Engineer: The binder covers a mostly loop-built surface of a DUF1566 domain-containing protein from Betaproteobacteria, where nonpolar side chains lie among charged ones.

The target is: MFTLACANVPSASAEATIQEGRLAASGPLVYDPKTNLTWQRCALGQRWSPSGERCDGEPARITFDEAKTLESKGWRVPTLDELMSIVMKDRMPTIDSQAFPDTFPVYFWATDNRDRSSAWYVLFENGRSNHYFPPRTNRDAVRFVRTGPWTKDAGPRPPGHSRKP

The starting 71-residue minibinder, our initial reference, is: MEEELIDRIARALARRFRRWRVRPSLRWLRREYRAYLEHVRAGGRIPGYEYFEDIIAADPELAALVAAIRR

Here is the predicted structure of the unmutated complex.
């Protein structure tokens, strides 16, 4: 879908769940300069609506193995620490809804921080995480993430926000 | 009367979700709730569906409807 040049930065701690007001949304993407992560703005299965600036439809509910199969071009299931970095426990759903509109308060897949074949999940109803081992057949939502700032595929550099390293 | 209760549960869930500015279809909510109900009735552990229990516990109208369908 999108090809981005990556820069590695440390991921946010799982315990650091309150999202700061520094997220930079640009169309279907959200960049977090604090973690150097670019997120898909809509969950898998939803569709970005430029005119409404929202995510239409409902998230797909898929197994962890299906989510891993859909990783492509640097887009991946986030680690637990990465997913917890966009949790904001002081609201409902527990996320910055301006940056991530129409986020359903359901479970979202994450990987273990050190073992990307092991599943965790985060509930955006309350911002809590838990561990989940394959071969579970549960179906959760997913929000793909990529390391590094976004660049437009045709553009020579990232948008002129704080995303420059 | 299970179908009628599921429809009422879906409508109550839709009202709760709208308070959060999230607008699932009733069809999606019925599907989600049926999946939850199947797991509960199988006696299985449902780590992916515990969020319904949190939402239900926080809403007396939902709690009453859910109690009715589980009987």
């Amino acid at each position: 879908m999108f090809t981005l040049a990556c820069a590695n930065v440390p991921s946010a701690s799982a315990e650091a769940t309150i999202q700061e007001g520094r997220l930079a949304a640009s169309g279907p993407l959200v960049y977090d300069p604090k973690t150097n992560l670019t997120w898909q703005r809509c969950a898998l299965g939803q569709r970005w609506s430029p005119s409404g600036e929202r995510c239409d439809g409902e998230p797909a509910r898929i197994t962890f193995d299906e989510a891993k199969t859909l990783e492509s071009k640097g887009w991946r299931v986030p680690t637990l620490d990465e997913l917890m970095s966009i949790v904001m426990k002081d609201r409902m759903p527990t996320i910055d809804s301006q940056a991530f509109p129409d986020t359903f308060p359901v479970y979202f897949w994450a990987t273990d921080n050190r073992d990307r074949s092991s599943a965790w999940y985060v509930l955006f109803e309350n911002g809590r995480s838990n561990h989940y081992f394959p071969p579970r057949t549960n179906r959760d939502a997913v929000r793909f993430v990529r390391t590094g700032p976004w660049t437009k595929d045709a553009g020579p550099r990232p948008p002129g926000h704080s995303r420059k390293p | 009367m299970e179908e009628e209760l599921i429809d009422r549960i879906a409508r109550a869930l839709a009202r709760r979700f709208r308070r959060w500015r999230v607008r699932p279809s009733l069809r999606w909510l019925r599907r989600e709730y049926r999946a939850y109900l199947e797991h509960v009735r199988a006696g299985g552990r449902i780590p992916g569906y515990e969020y319904f229990e949190d939402i239900i516990a926080a809403d007396p109208e939902l709690a009453a409807l859910v109690a009715a369908i589980r009987r």

How do they meet?

Analyst: The binder's Phe17, Trp20, Val22, Pro24 and Trp28 gather around target Phe104 and Pro105. Binder Ser25 and Glu32 engage target Glu58 and Arg61, while helix 3 meets target Val106, Tyr107 and Leu123. Every structure and change in binding here is predicted, not measured.

Engineer: What do the binder mutations Val22Gln, Glu32Val and Asp54Glu do?

Analyst: This design is expected to be a weaker binder. It sits differently, with residue 22 leaving target Phe104 for Arg91. Val32 reaches target Phe104 and Pro105 but gives up the Arg61 salt bridge, a plausible cost. Glu54 has no steady partner.

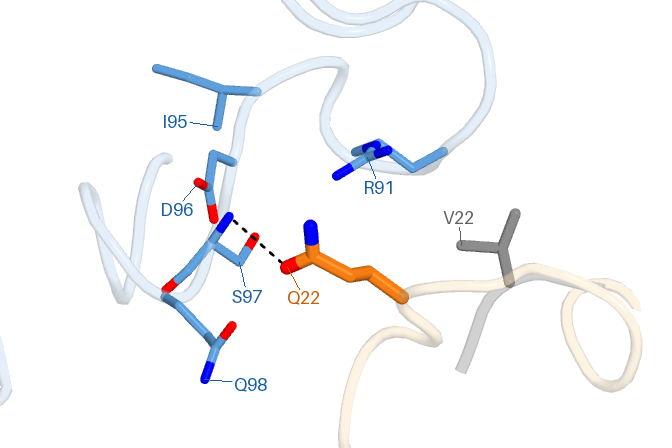
Val22Gln near target Arg91 and Ile95, with the old binder laid onto the new pose, the old side chain gray, the new orange and target residues blue. Each close-up shows one of several predicted models, with close polar atoms joined by dashes; a bond that most other predictions lack is treated as absent in the text.

Engineer: And Phe17Thr, Tyr49His and Asp54Phe?

Analyst: The calculation strongly disfavors them. Small, polar Thr17 loses the ring's contact with target Pro105, while His49 and Phe54 only graze the target. Lost helix 1 packing may be responsible, though no mutation is isolated.

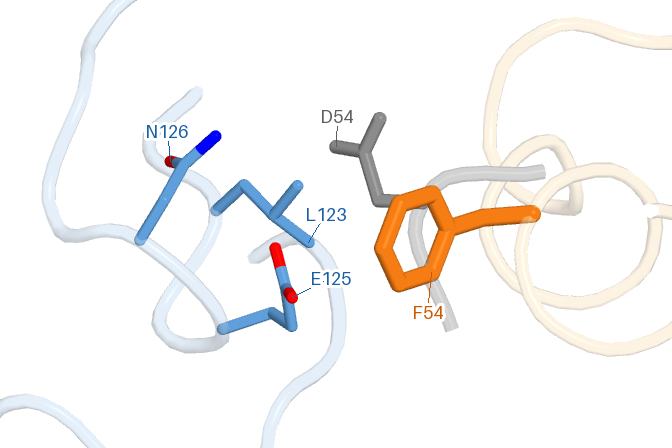
Asp54Phe beside target Leu123, Glu125 and Asn126.

Engineer: What about Tyr51Pro with Phe52Met?

Analyst: A far weaker binder is expected, with no reliable placement. Tyr51 normally lies against target Val106 and Leu123, whereas Phe52 lacks a steady contact. Proline removes the contacting ring and may distort helix 3.

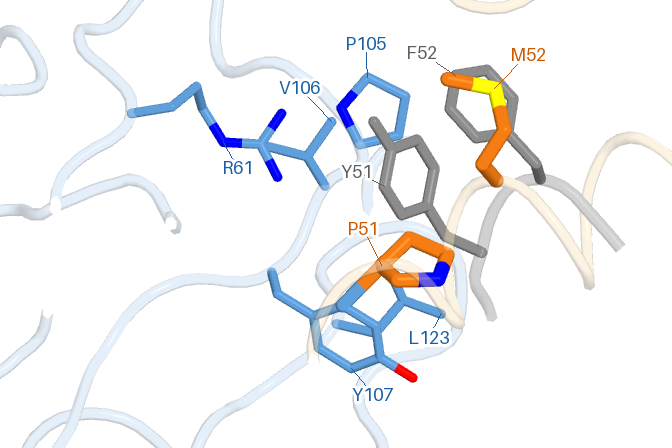
Tyr51Pro and Phe52Met with target Val106, Tyr107 and Leu123.

Engineer: How do Ser25Gly and Tyr49Arg fare?

Analyst: Predicted binding is about unchanged. Gly25 keeps the backbone hydrogen bond to target Glu58 but loses the side-chain one. Arg49 gains a salt bridge to target Asp140 and a bond to Arg139's backbone, yet approaches the positive Arg61. Binder Glu50 also loses its bond to target Tyr107, so gains and losses may cancel.

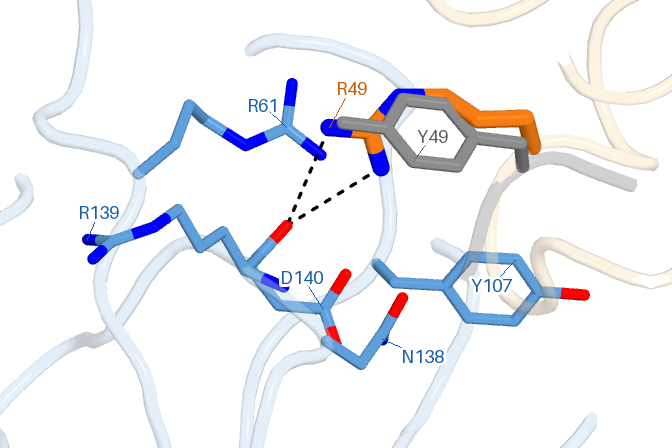
Tyr49Arg among target Arg61, Arg139 and Asp140.

Engineer: Phe17Tyr, Glu32Lys and Glu50Asn?

Analyst: That design is heavily disfavored, and its position is uncertain. Lys32 puts a positive charge where glutamate pairs with target Arg61, suggesting repulsion. The other mutations could disturb contacts with target Pro105 and Tyr107.

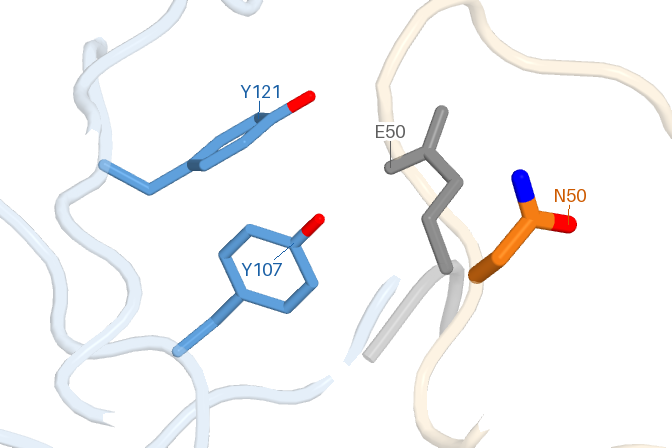
Glu50Asn, laid onto the reference pose, near target Tyr107 and Tyr121.

Engineer: What follows from Trp20Arg, Trp28Phe and Gly48Ser?

Analyst: Much weaker binding is predicted. The pose shifts: residue 20 keeps target Met92 but loses Pro105, and the smaller ring at 28 loses target Pro59. Ser48 merely brushes target Tyr107. A new salt bridge from binder Arg31 to target Glu58 apparently cannot compensate.

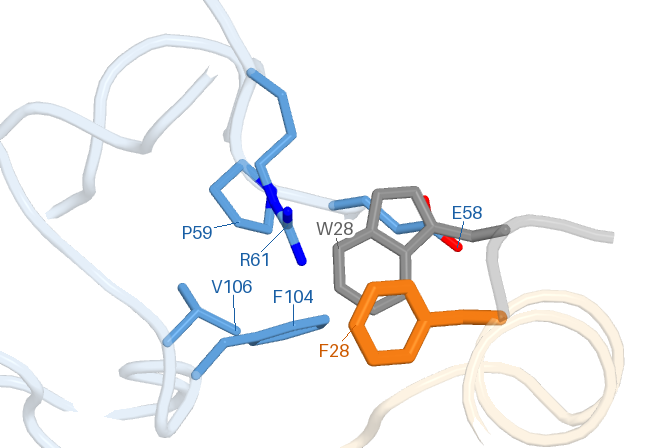
Trp28Phe with target Glu58, Pro59 and Phe104.

Engineer: And Trp28Tyr, Glu32Gln and Tyr51His?

Analyst: They are strongly disfavored, leaving no dependable picture of the complex. Two packing rings shrink and the charge facing target Arg61 disappears; any of these could matter.

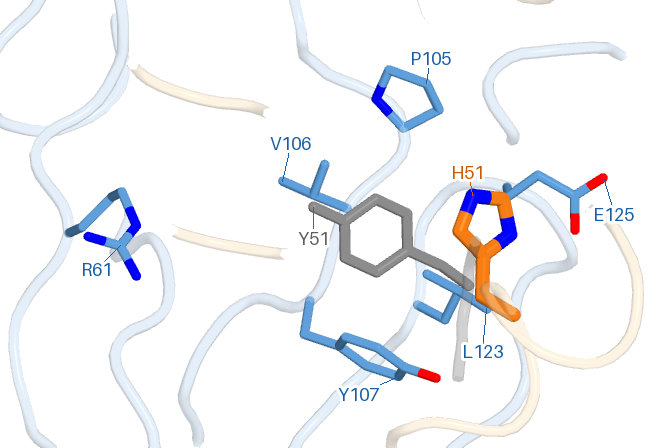
Tyr51His near target Val106, Tyr107 and Leu123.

Engineer: What of Ile46Ala, Pro47Tyr and Tyr51Trp?

Analyst: The calculation has no clear preference, so the reference stays. Ala46 loses only a marginal contact. Residue 47 trades packing against target Tyr121 and Tyr132 for a backbone hydrogen bond to Asn138. Trp51 retains target Val106 and Leu123 and adds Tyr107, suggesting room for a larger aromatic.

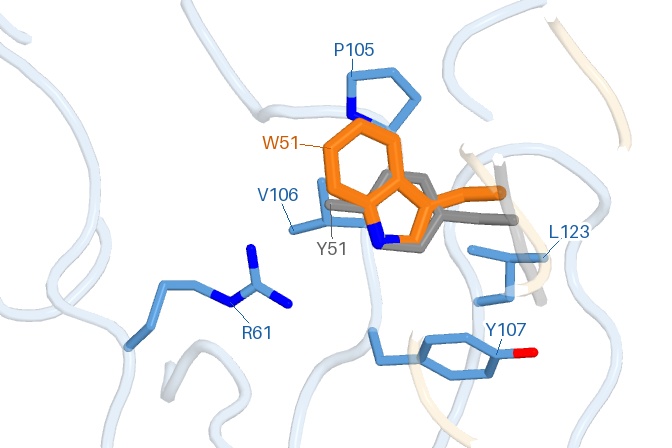
Tyr51Trp with target Val106, Tyr107 and Leu123.

Engineer: Val22Met with Arg23Leu?

Analyst: This design is expected to bind about as well as the reference, and is not kept. Longer Met22 extends beyond target Phe104 to Pro93, Thr103 and Pro105, while Leu23 removes a like charge near target Arg54. The contacts do not explain why no advantage follows.

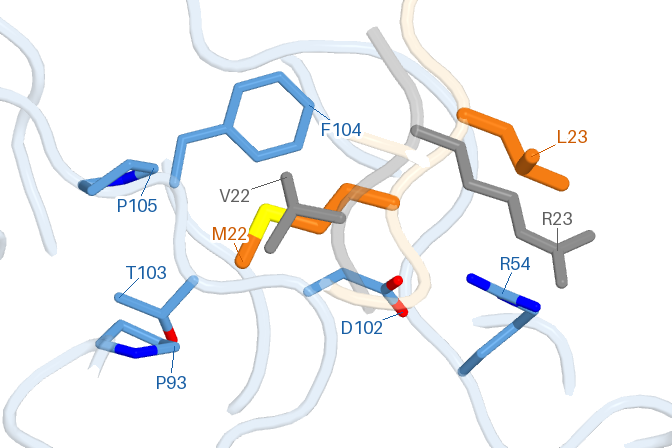
Val22Met and Arg23Leu near target Arg54, Pro93 and Phe104.

Engineer: How about Ser25Lys, Pro47Lys and Tyr49Glu?

Analyst: The prediction is a much weaker binder that cannot be placed with confidence. Long, charged lysines replace a serine bonded to target Glu58 and a proline resting on target Tyr121 and Tyr132. They may fit poorly, and Glu49 might be repelled by target Asp140.

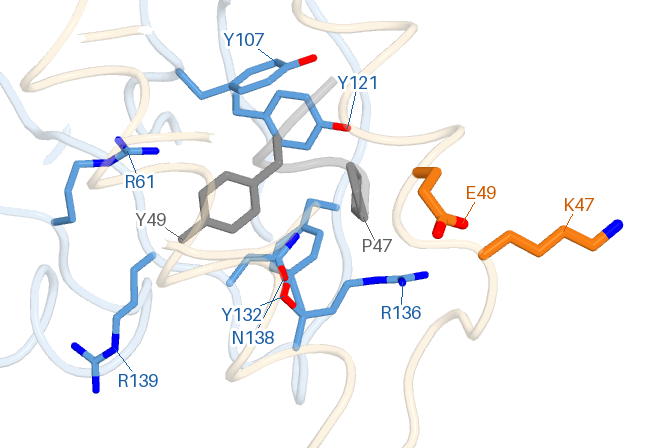
Pro47Lys and Tyr49Glu, laid onto the reference pose, near target Arg61, Tyr121 and Tyr132.

Engineer: What do Trp20Leu and Pro24Lys give?

Analyst: A strongly disfavored design with an unresolved binding mode. Leucine offers target Met92 and Pro105 less surface than tryptophan, and lysine brings charge toward target Phe104. Either might spoil this nonpolar contact.

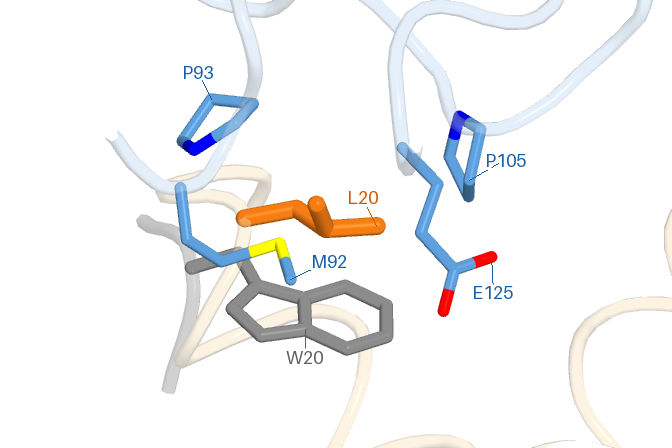
Trp20Leu beside target Met92, Pro93 and Pro105.

Engineer: Arg23Pro and Gly48Asn?

Analyst: Expected binding is far weaker, and no trustworthy pose emerges. Both mutations may strain binder loops. Proline restricts the backbone near target Arg54, while asparagine adds bulk where glycine skims target Tyr107, Asn138 and Asp140.

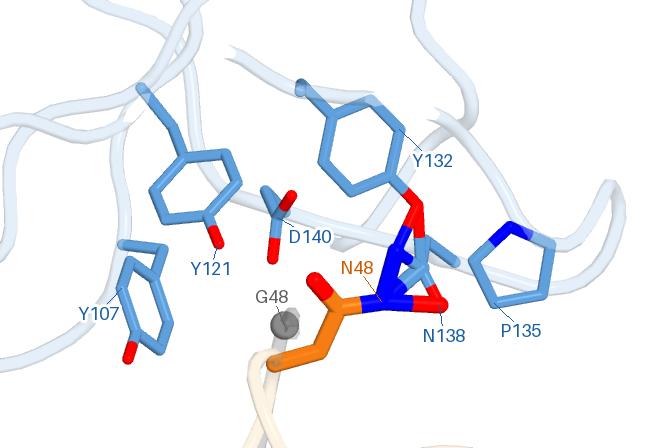
Gly48Asn among target Tyr107, Asn138 and Asp140.

Engineer: What about Pro24Ala, Ala35Glu and Phe52Met?

Analyst: This is expected to be a stronger binder, and becomes the reference. Ala24 still touches target Phe104; residues 35 and 52 have no steady target contact before or after. Binder Phe17, Val22 and Arg23 gain packing against target Phe104, Pro93 and Arg54, respectively. Removing proline may let the loop settle, but the credit belongs to the set.

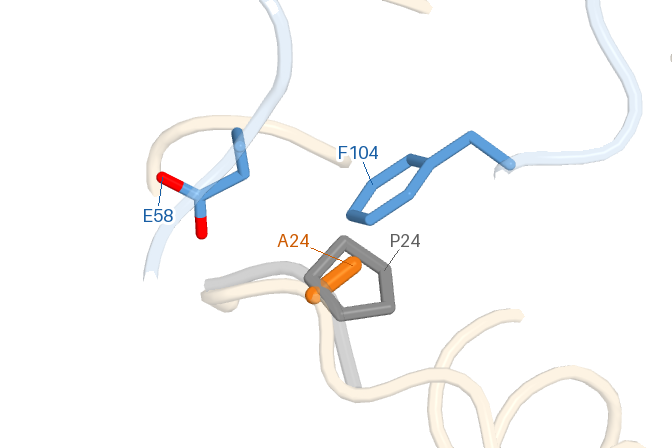
Pro24Ala with target Glu58 and Phe104.

Engineer: On that reference, what do Trp20Tyr and Trp28Tyr do?

Analyst: They are disfavored by a wide margin. Tyr20 keeps target Met92 but exchanges Pro105 for Pro93. Tyr28 retains target Glu58 and Phe104 and adds a hydrogen bond to Arg61, while binder Arg23 loses one to target Cys55's backbone. Tryptophan's broader ring may matter at either site.

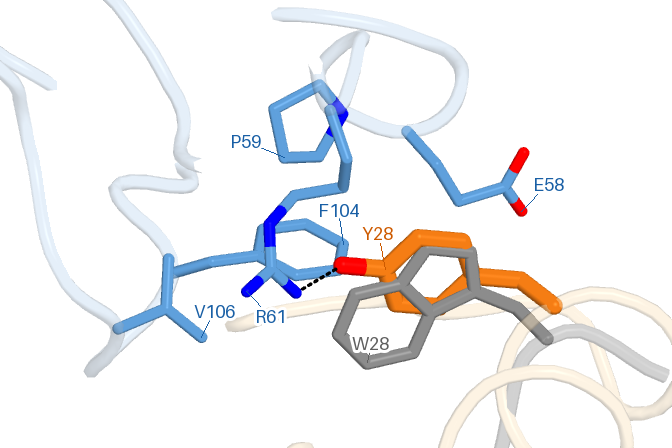
Trp28Tyr near target Glu58, Arg61 and Phe104.

Engineer: And Pro47Thr with Glu53Ser?

Analyst: The calculation favors this pair, and both join the reference. Thr47 rests against target Asn138, as proline does in the preceding reference, and residue 53 in helix 3 still lacks a steady target partner. These contacts leave the gain unexplained.

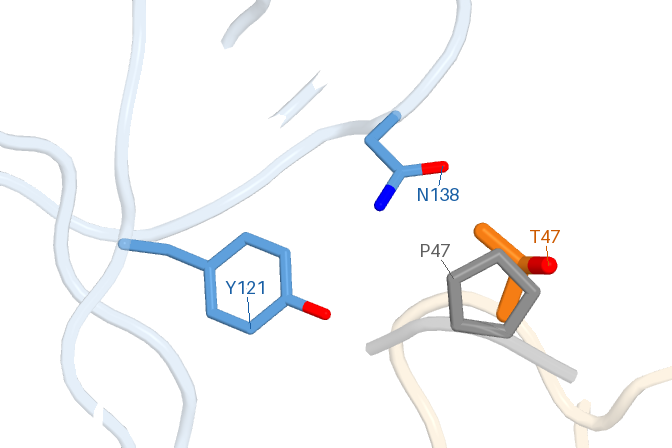
Pro47Thr beside target Tyr121 and Asn138.

Engineer: How do Trp20Tyr, Glu32Asp and Glu50Tyr fare?

Analyst: They are expected to make a far weaker binder. Tyr20 keeps its packing and hydrogen-bonds to target Glu125, Asp32 preserves the salt bridge, and residue 50 switches its hydrogen bond from target Tyr107 to Asn138. However, the pose shifts, and binder Val22, Tyr49 and Asp54 lose packing against target Pro93, Arg61 and Glu125, which may outweigh the new contacts.

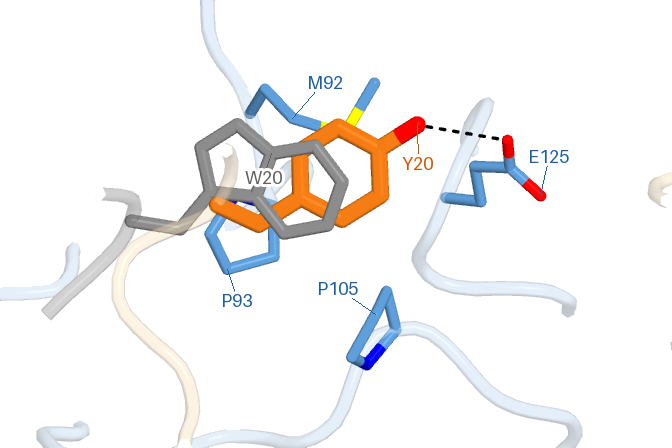
Trp20Tyr with target Met92, Pro105 and Glu125.

Engineer: Which design is best overall?

Analyst: The one carrying Pro24Ala, Ala35Glu, Pro47Thr, Phe52Met and Glu53Ser. It is expected to be a far stronger binder than the start, with a confidently modelled interface.

Its sequence is: MEEELIDRIARALARRFRRWRVRASLRWLRREYREYLEHVRAGGRITGYEYMSDIIAADPELAALVAAIRR

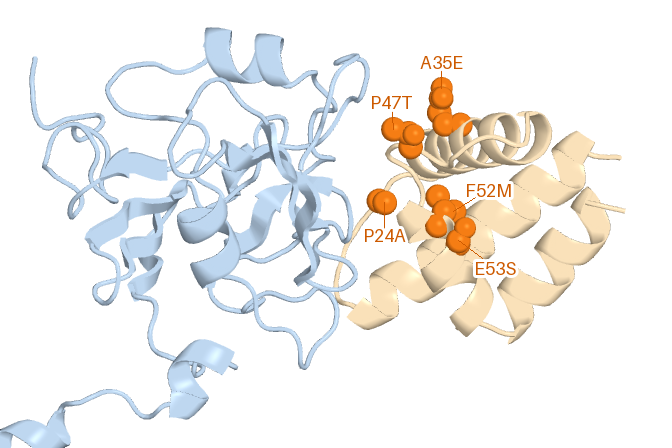
The final complex, with the target pale blue, the binder pale orange and side chains differing from the start as orange spheres.

Engineer: What does this target want from a binder?

Analyst: The predictions favor nonpolar cover over target Met92, Phe104 and Pro105: phenylalanine at binder position 17, tryptophans at 20 and 28, and hydrophobic residues at 22 and 24. They also favor tyrosine or tryptophan at 51, against target Val106 and Leu123. Around that packing, the preferred design pairs binder Glu32 with target Arg61, hydrogen-bonds Ser25 and Glu50 to target Glu58 and Tyr107, and sets Thr47 against target Asn138, with Gly48's backbone bonding to target Arg61.

Designs that shrink those aromatics, remove the negative charge at 32, put lysine at 24, 25 or 47, or enlarge Gly48 are disfavored, even when new polar contacts appear. Because the mutations come in groups, each preference remains an inference.